A binder for this site on a bacterial FAS1 domain-containing protein had to match a chemically mixed surface, where aliphatic and aromatic side chains on helices and strands lay among polar and charged groups. Covering nonpolar surface releases water favourably, whereas covering a polar group costs energy unless the binder supplies a new partner for it.

Target sequence: MAAVKAADLVATLQSAGPFTVFAPTNAAFGKLPAGTVETLVKPENKSMLAKILTYHVVAGNFNAGAVVKAIKDGGGKATLKTVSGGSIVASLENGKVVLTDENGRVATVVAADLNASNGVIHVVDAVVLPK

Starting design, a helical minibinder of 68 residues: MSAREELDYLKSEFKSMSKKEKGDLLVLLFHMSVELVIFGKEDEEENKKIFFEITDFMDEVMDDFENN

Here is the predicted structure of the unmutated complex.
Amino acid sequence: MAAVKAADLVATLQSAGPFTVFAPTNAAFGKLPAGTVETLVKPENKSMLAKILTYHVVAGNFNAGAVVKAIKDGGGKATLKTVSGGSIVASLENGKVVLTDENGRVATVVAADLNASNGVIHVVDAVVLPK
Amino acid sequence: MSAREELDYLKSEFKSMSKKEKGDLLVLLFHMSVELVIFGKEDEEENKKIFFEITDFMDEVMDDFENN
């Protein structure tokens, strides 16, 4: 039964691709005020946490080259629409991709192009938050 | 399989995974964290434990990518 559920989950991810995930590290979550994640995992905050997590996902294959091209084509900025509905602005700072959320918070891509079957993962050093 | 059982299984398989399989693992772990938040039916304390265990494991897998 467990193997069937795991296979169903994997099949769902593969059928829903391609995705780009901006995955924050545990250190990135640690930059949030103390107790923030503990509060967000409470049942009454489920919708907010889900919104935050899905705000880190963009539909499509935005590998590092594609992001940089989009930034250059956009005159120094590229707007990426997230799965949660909000937007993230990507730009270049000191040769690194920087994400600016709808609140003006900044996250830097510290490792890019971790490839998966269904997309690409970029590691970020801060959590981005929708409005 | 419960989220805890699935997580334990994936941890046991991690070291034998190829780089491609580790990428798919990261996507799976991210999806598990979202599913836990949306559909988790355990009590608050257990859900919190599992969430942090998922994020800790994601960190380990991401570190492995960076060093390999």

All structures and binding outcomes were computed rather than measured. Each variant was made from the current lead, the best design up to that point, and compared with it. Substituted positions belong to the binder, and the residues they touched belong to the target.

The first variant carried Thr55Phe in helix 3. The starting design could not be placed reliably on the target, so Thr55 had no assignable contacts. Predicted binding improved greatly, and the variant became the current lead. Phe55 rested against the target's Phe29 and Leu53, suggesting that a large nonpolar side chain could anchor the helix on this patch where a small, partly polar threonine could not.

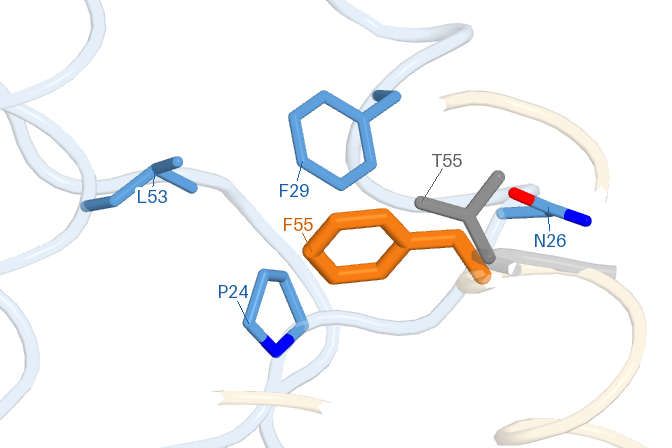
Thr55Phe near target Pro24, Asn26, Phe29 and Leu53, with the old side chain in gray, the new one in orange and target residues in blue. Here and below, any dashes link polar atoms that lie close in one sampled model; the discussion ignores those that don't recur across predictions.

Gly23Lys + Phe55Glu replaced a helix 2 glycine that grazed Asn115, Ala116 and Ile121, along with the ring that met Phe29 and Leu53. Predicted affinity decreased sharply, and no dependable binding geometry emerged. Glutamate probably brought a charge onto nonpolar surface, and lysine may have lacked room, but the two effects could not be separated.

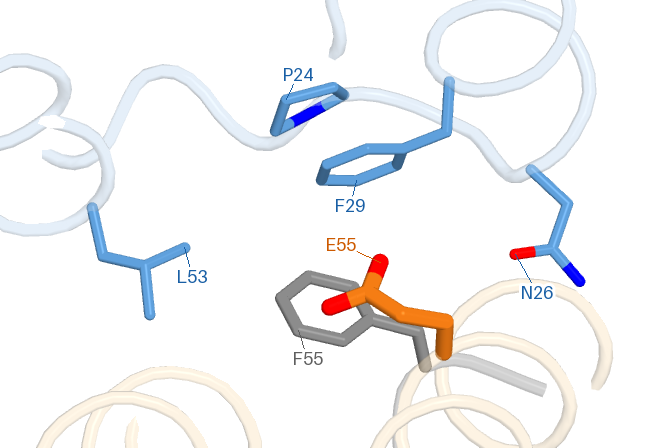
Phe55Glu with target Pro24, Asn26, Phe29 and Leu53.

Glu42Met altered a loop residue that had no persistent contact with the target. Once it was introduced, the design was predicted to bind more tightly, and it became the current lead. Met42 lay against Val41, and the backbone of binder Ile38 gained a hydrogen bond to Lys46. A flexible nonpolar chain presumably suited the valine better than a carboxylate did.

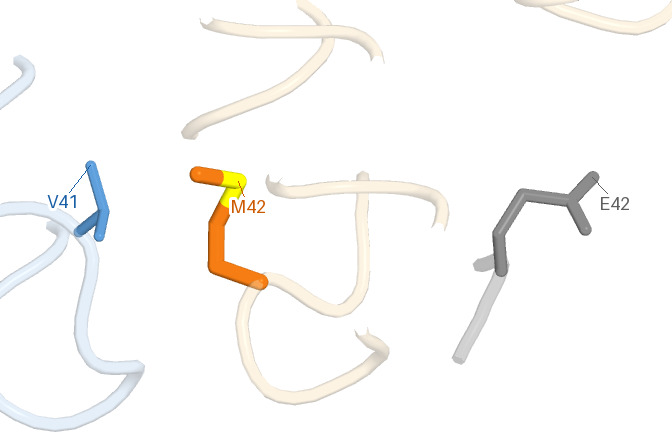
Glu42Met beside target Val41, with the previous binder superimposed on the new pose.

Phe55Val put a small, branched side chain in place of the ring touching Phe29 and Leu53. Against the current lead, it lost heavily on predicted binding. The binder no longer had a well-defined position. Valine is nonpolar but shaped much like threonine, so this position appeared to need reach as well as hydrophobicity.

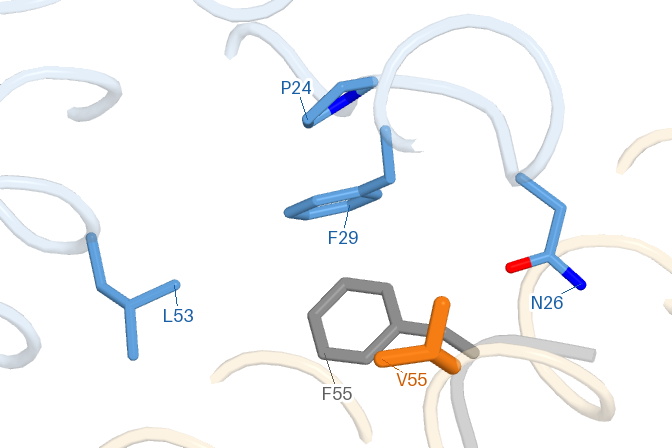
Phe55Val with target Pro24, Asn26, Phe29 and Leu53.

Phe55Leu + Phe65Ser removed two rings from helix 3, one on Phe29 and Leu53 and the other on Leu114. Following these substitutions, the modelled complex was much less stable. Leu55 retained only Phe29, while Ser65 still touched Leu114. Binder Met62 gained Ala23, but binder Asp59 lost its contact with Thr25 and a hydrogen bond to Asn26. A small polar serine may have covered Leu114 poorly, although this variant did not isolate the cause.

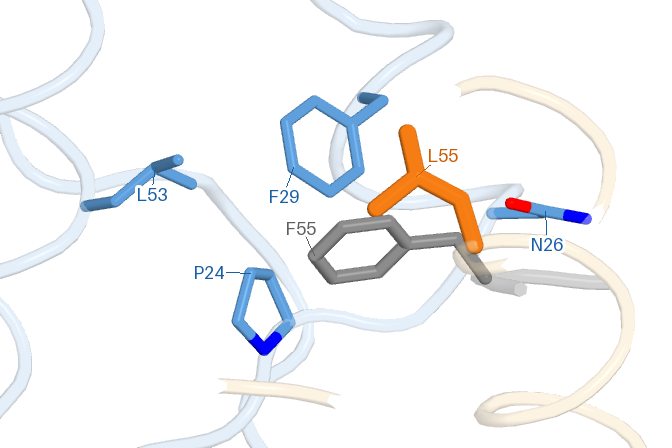
Phe55Leu with target Pro24, Asn26, Phe29 and Leu53.

Asp24Arg + Phe65Leu changed a helix 2 aspartate, hydrogen-bonded to the backbone and side chain of Ser117, together with the ring on Leu114. In this variant, the computed interaction was strongly disfavoured, and the binder could not be positioned with confidence. A long, cationic arginine would be a poor stand-in for a short hydrogen-bond acceptor, though a contribution from Leu65 was not excluded.

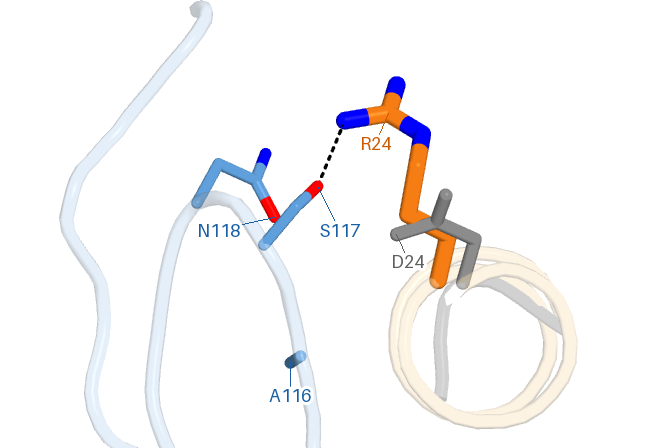
Asp24Arg beside target Ala116, Ser117 and Asn118.

Lys20Thr + Asp59Leu replaced a helix 2 lysine that brushed Asn115 and Ser117, and a helix 3 aspartate that sat against Thr25 and Asn26, hydrogen-bonding to the backbone and side chain of the latter. Predicted binding worsened markedly, with no reliable arrangement of the complex. Leucine cannot make those hydrogen bonds, which offered a plausible explanation, but neither substitution was tested alone.

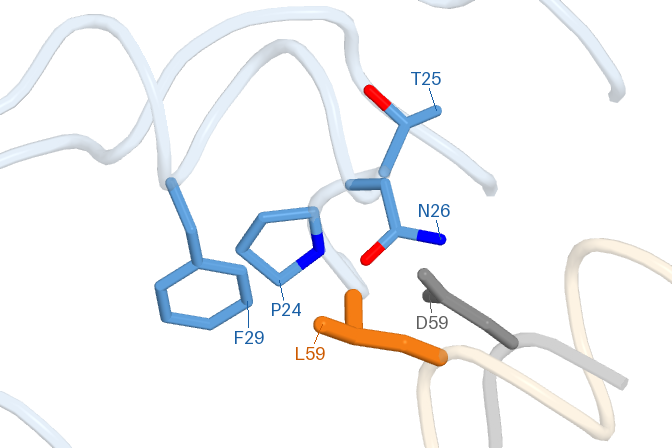
Asp59Leu with target Pro24, Thr25, Asn26 and Phe29.

In Leu26Met + Asp56Pro, the original helix 2 leucine had contacted Ile121, and the helix 3 aspartate had hydrogen-bonded to target Asn26. Expected affinity fell steeply. Met26 reached both Leu114 and Ile121, and binder Pro56 and Phe55 touched Asn26. However, binder Asp59 lost a hydrogen bond to Asn26, Phe55 left Leu53, and Asp24 fitted less closely against Ser117. Proline, which lacks a backbone amide hydrogen, may have distorted helix 3; the methionine's share was unknown.

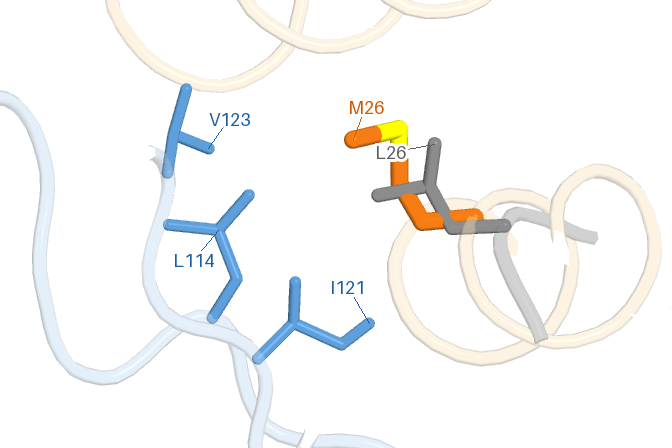
Leu26Met with target Leu114, Ile121 and Val123.

Asp24Ser shortened the residue that lay against Ser117 and hydrogen-bonded to it. The design was predicted to be neither a tighter nor a weaker binder, and the current lead was kept. Ser24 preserved the bonds to the backbone and side chain of Ser117, while binder Lys20 gained contact with Ala116. A short hydrogen-bonding group therefore seemed sufficient, even without a negative charge.

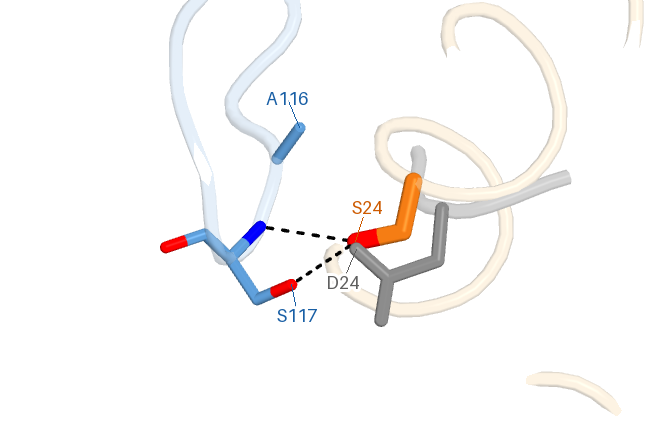
Asp24Ser beside target Ala116 and Ser117.

Asp59Pro removed the carboxylate that engaged Thr25 and Asn26. It lost to the current lead on predicted binding by a wide margin, and its placement was too uncertain to assign contacts. The loss of hydrogen bonds to Asn26, a disturbance of helix 3, or both could have been responsible.

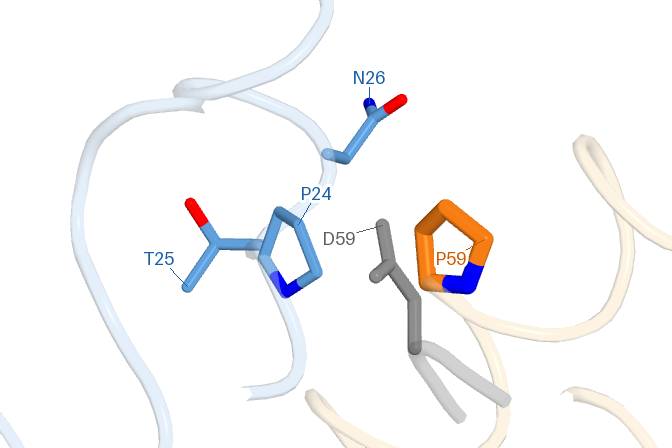
Asp59Pro with target Pro24, Thr25 and Asn26.

Phe65Leu + Glu66Ile changed neighbours near the end of helix 3 that touched Leu114 and Ala111, respectively. The modelled complex was more stable, and both substitutions entered the current lead. Each new side chain kept its predecessor's partner, and binder Glu35 gained contact with Val10. Two aliphatic residues may have matched these nonpolar partners better than a ring and a carboxylate, although neither could be credited individually.

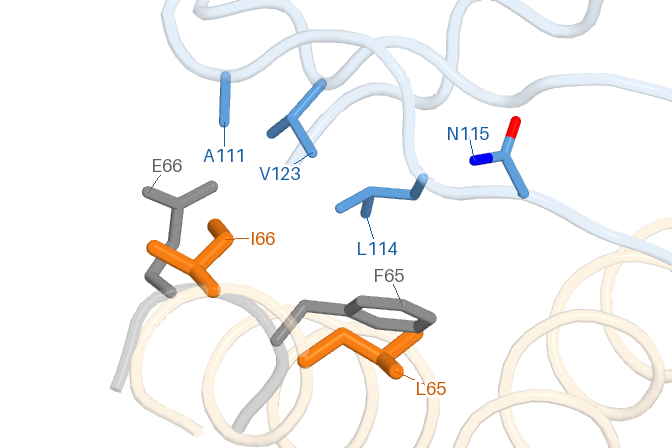
Phe65Leu + Glu66Ile with target Ala111, Leu114, Asn115 and Val123.

His31Asn + Met62Ser replaced a helix 2 histidine lying on Val10, Leu13 and Gln14, and a helix 3 methionine lying on Thr25, Leu114 and Val123. The predicted interaction was essentially unaffected, and the pair was not adopted. Asn31 kept Val10 and Leu13, whereas Ser62 only skimmed Leu114 and Val123. On the binder, Leu26 gained Leu114 and Phe55 gained Pro24, while Val34 lost Thr54 and Phe51 lost Val41. These shifts may have balanced out, and neither original side chain appeared essential.

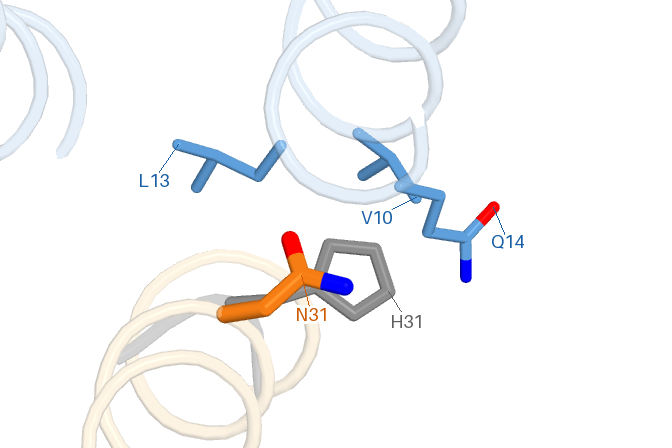
His31Asn with target Val10, Leu13 and Gln14.

Phe55Ile exchanged the ring on Phe29 and Leu53 for a branched aliphatic chain. Predicted binding held about level, and the current lead retained phenylalanine. Ile55 touched only Phe29. Binder Met62 traded Thr25 for Ala23 and Ile66 gained Val123, while binder Phe30 and Glu35 lost Val21 and Val10, respectively. Aromaticity thus seemed dispensable. One more carbon than valine may have given enough reach, although valine had been tested in an earlier lead.

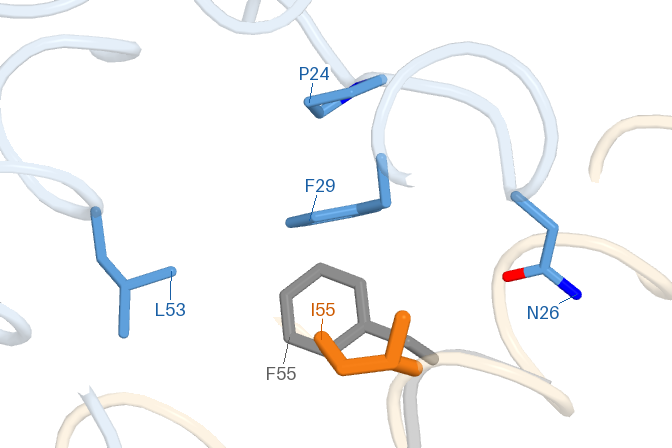
Phe55Ile with target Pro24, Asn26, Phe29 and Leu53.

Val27Met + Ile38Lys altered helix 2, where the valine had touched Phe19 and Ile121 and the isoleucine Ala6 and Ala50. Predicted affinity increased, and this variant became the current lead. Met27 spread across Phe19, Val21, Ala116, Gly119 and Ile121, while Lys38 kept only Ala50. Binder Leu28 gained Leu9 and His31 gained Phe19, although binder His31 and Glu35 lost Val10 and Phe51 lost Leu53. Fuller coverage of the target's nonpolar strands by methionine was a likely reason, but the lysine may also have contributed.

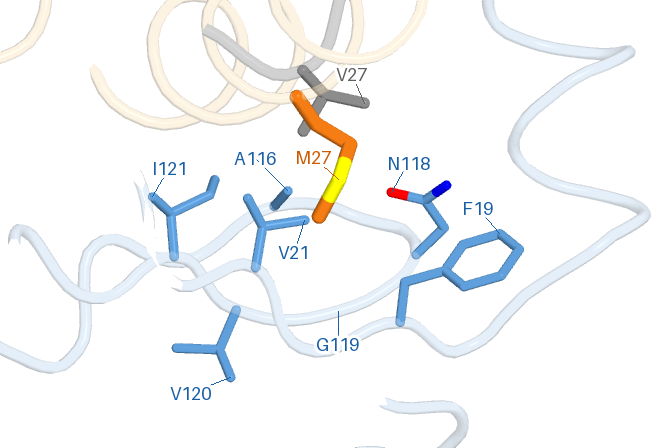
Val27Met with target Phe19, Val21, Ala116, Gly119, Ile121 and neighbouring residues.

Val37Ile enlarged a helix 2 residue that rested on Lys46, Leu49 and Ala50. The binder was expected to be about as tight as before, and the substitution was not carried forward. Ile37 had the same partners. The backbone of binder Lys38 gained a hydrogen bond to Lys46 and Phe51 regained Leu53, but binder Asp59 lost a hydrogen bond to Asn26. The extra carbon apparently found little more surface to cover.

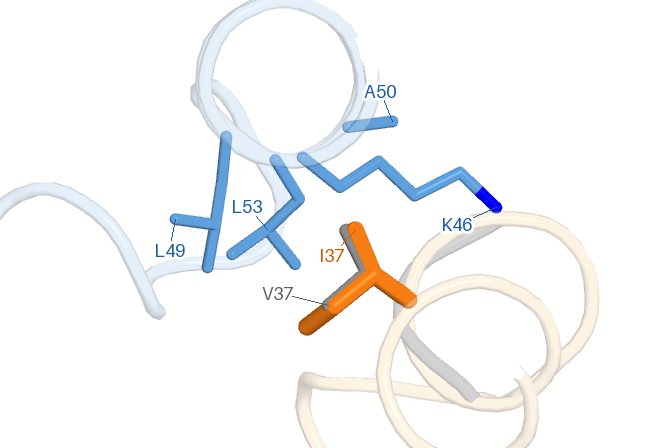
Val37Ile with target Lys46, Leu49, Ala50 and Leu53.

Phe55Leu, this time alone, replaced the ring contacting Phe29 and Leu53. It roughly tied on predicted binding, leaving the current lead in place. Leu55 kept only Phe29. Binder Phe51, Phe52 and Met62 gained Leu53, Glu38 and Ala23, respectively, while binder Met27 and His31 lost Phe19 and Asp24 eased away from Ser117. This tolerance pointed to Phe65Ser as the likelier liability in Phe55Leu + Phe65Ser, with the caveat that the lead had since changed.

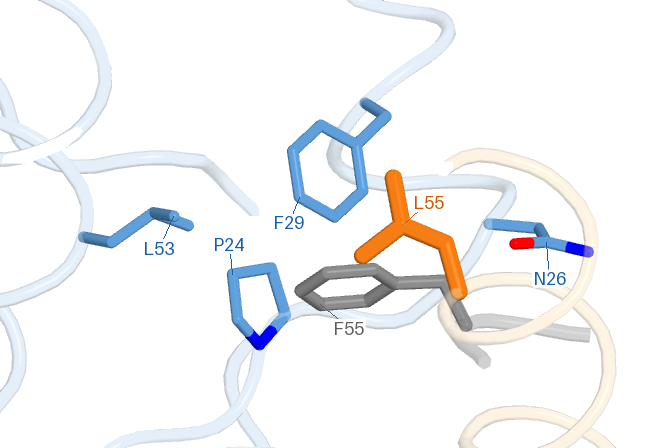
Phe55Leu beside target Pro24, Asn26, Phe29 and Leu53.

Lys20Trp + Asp43Tyr replaced a lysine that by then hydrogen-bonded to Ser117, and a loop aspartate that touched target Pro43. The modelled complex was less stable, and the pair was set aside. Trp20 lay on Asn115 without the hydrogen bond, and Tyr43 stayed on Pro43. Binder Phe51 gained Leu53, while Asp24 lost its close packing with Ser117. Bulk may have disturbed the polar fit around Ser117, though the tyrosine's effect was not resolved.

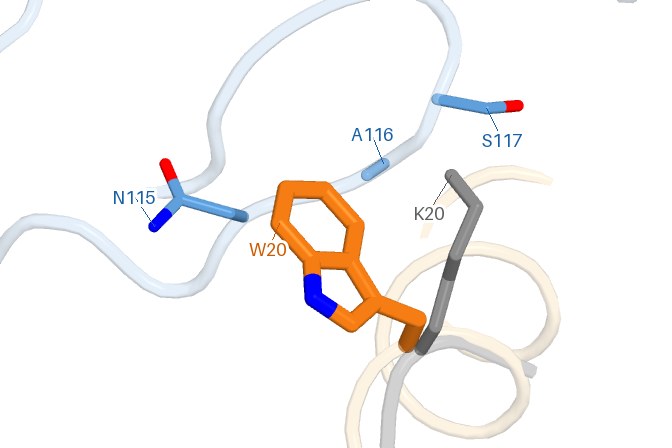
Lys20Trp with target Asn115, Ala116 and Ser117.

The best design overall carried Val27Met + Ile38Lys + Glu42Met + Thr55Phe + Phe65Leu + Glu66Ile. It had a confidently modelled interface and was predicted to bind far better than the starting design.

Final sequence: MSAREELDYLKSEFKSMSKKEKGDLLMLLFHMSVELVKFGKMDEEENKKIFFEIFDFMDEVMDDLINN

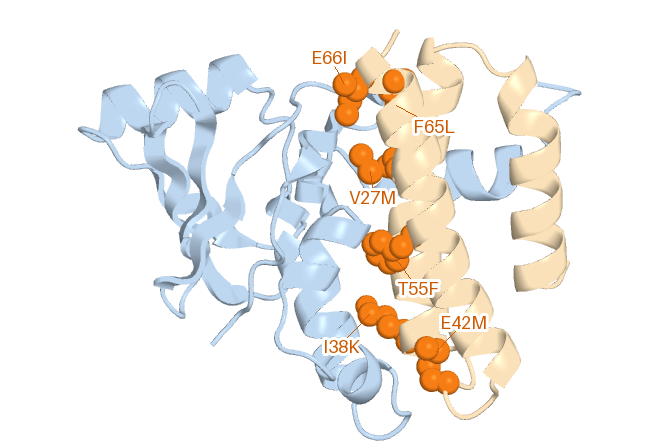
The whole final complex, with the target in pale blue, the binder in pale orange and side chains that differ from the start as orange spheres.

The predictions favoured a broad nonpolar face on binder helices 2 and 3, bordered by hydrogen bonds. The clearest need was a large hydrophobic residue at position 55 against target Phe29, where phenylalanine, leucine and isoleucine performed similarly. Methionine at 27 over the target's strands and aliphatic residues at 65 and 66 against Leu114 and Ala111 were favoured within paired substitutions. Methionine at 42 was favoured alone, although its contact with Val41 did not persist in the final model. Binder Leu28, Phe30, Val34, Phe51 and Phe52 added to this face but were never varied, while positions 31, 37 and 62 tolerated the changes tried.

Among the polar contacts, the predictions favoured aspartate or serine at binder position 24 for target Ser117, and keeping aspartate at 59 for target Asn26. They argued most directly against threonine or valine at 55 and proline at 59. On the weaker evidence of paired substitutions, the main things to avoid were a charge at 55, proline at 56, leucine at 59, serine at 65, and bulky replacements at 20 or 24 beside the target's Ser117 loop.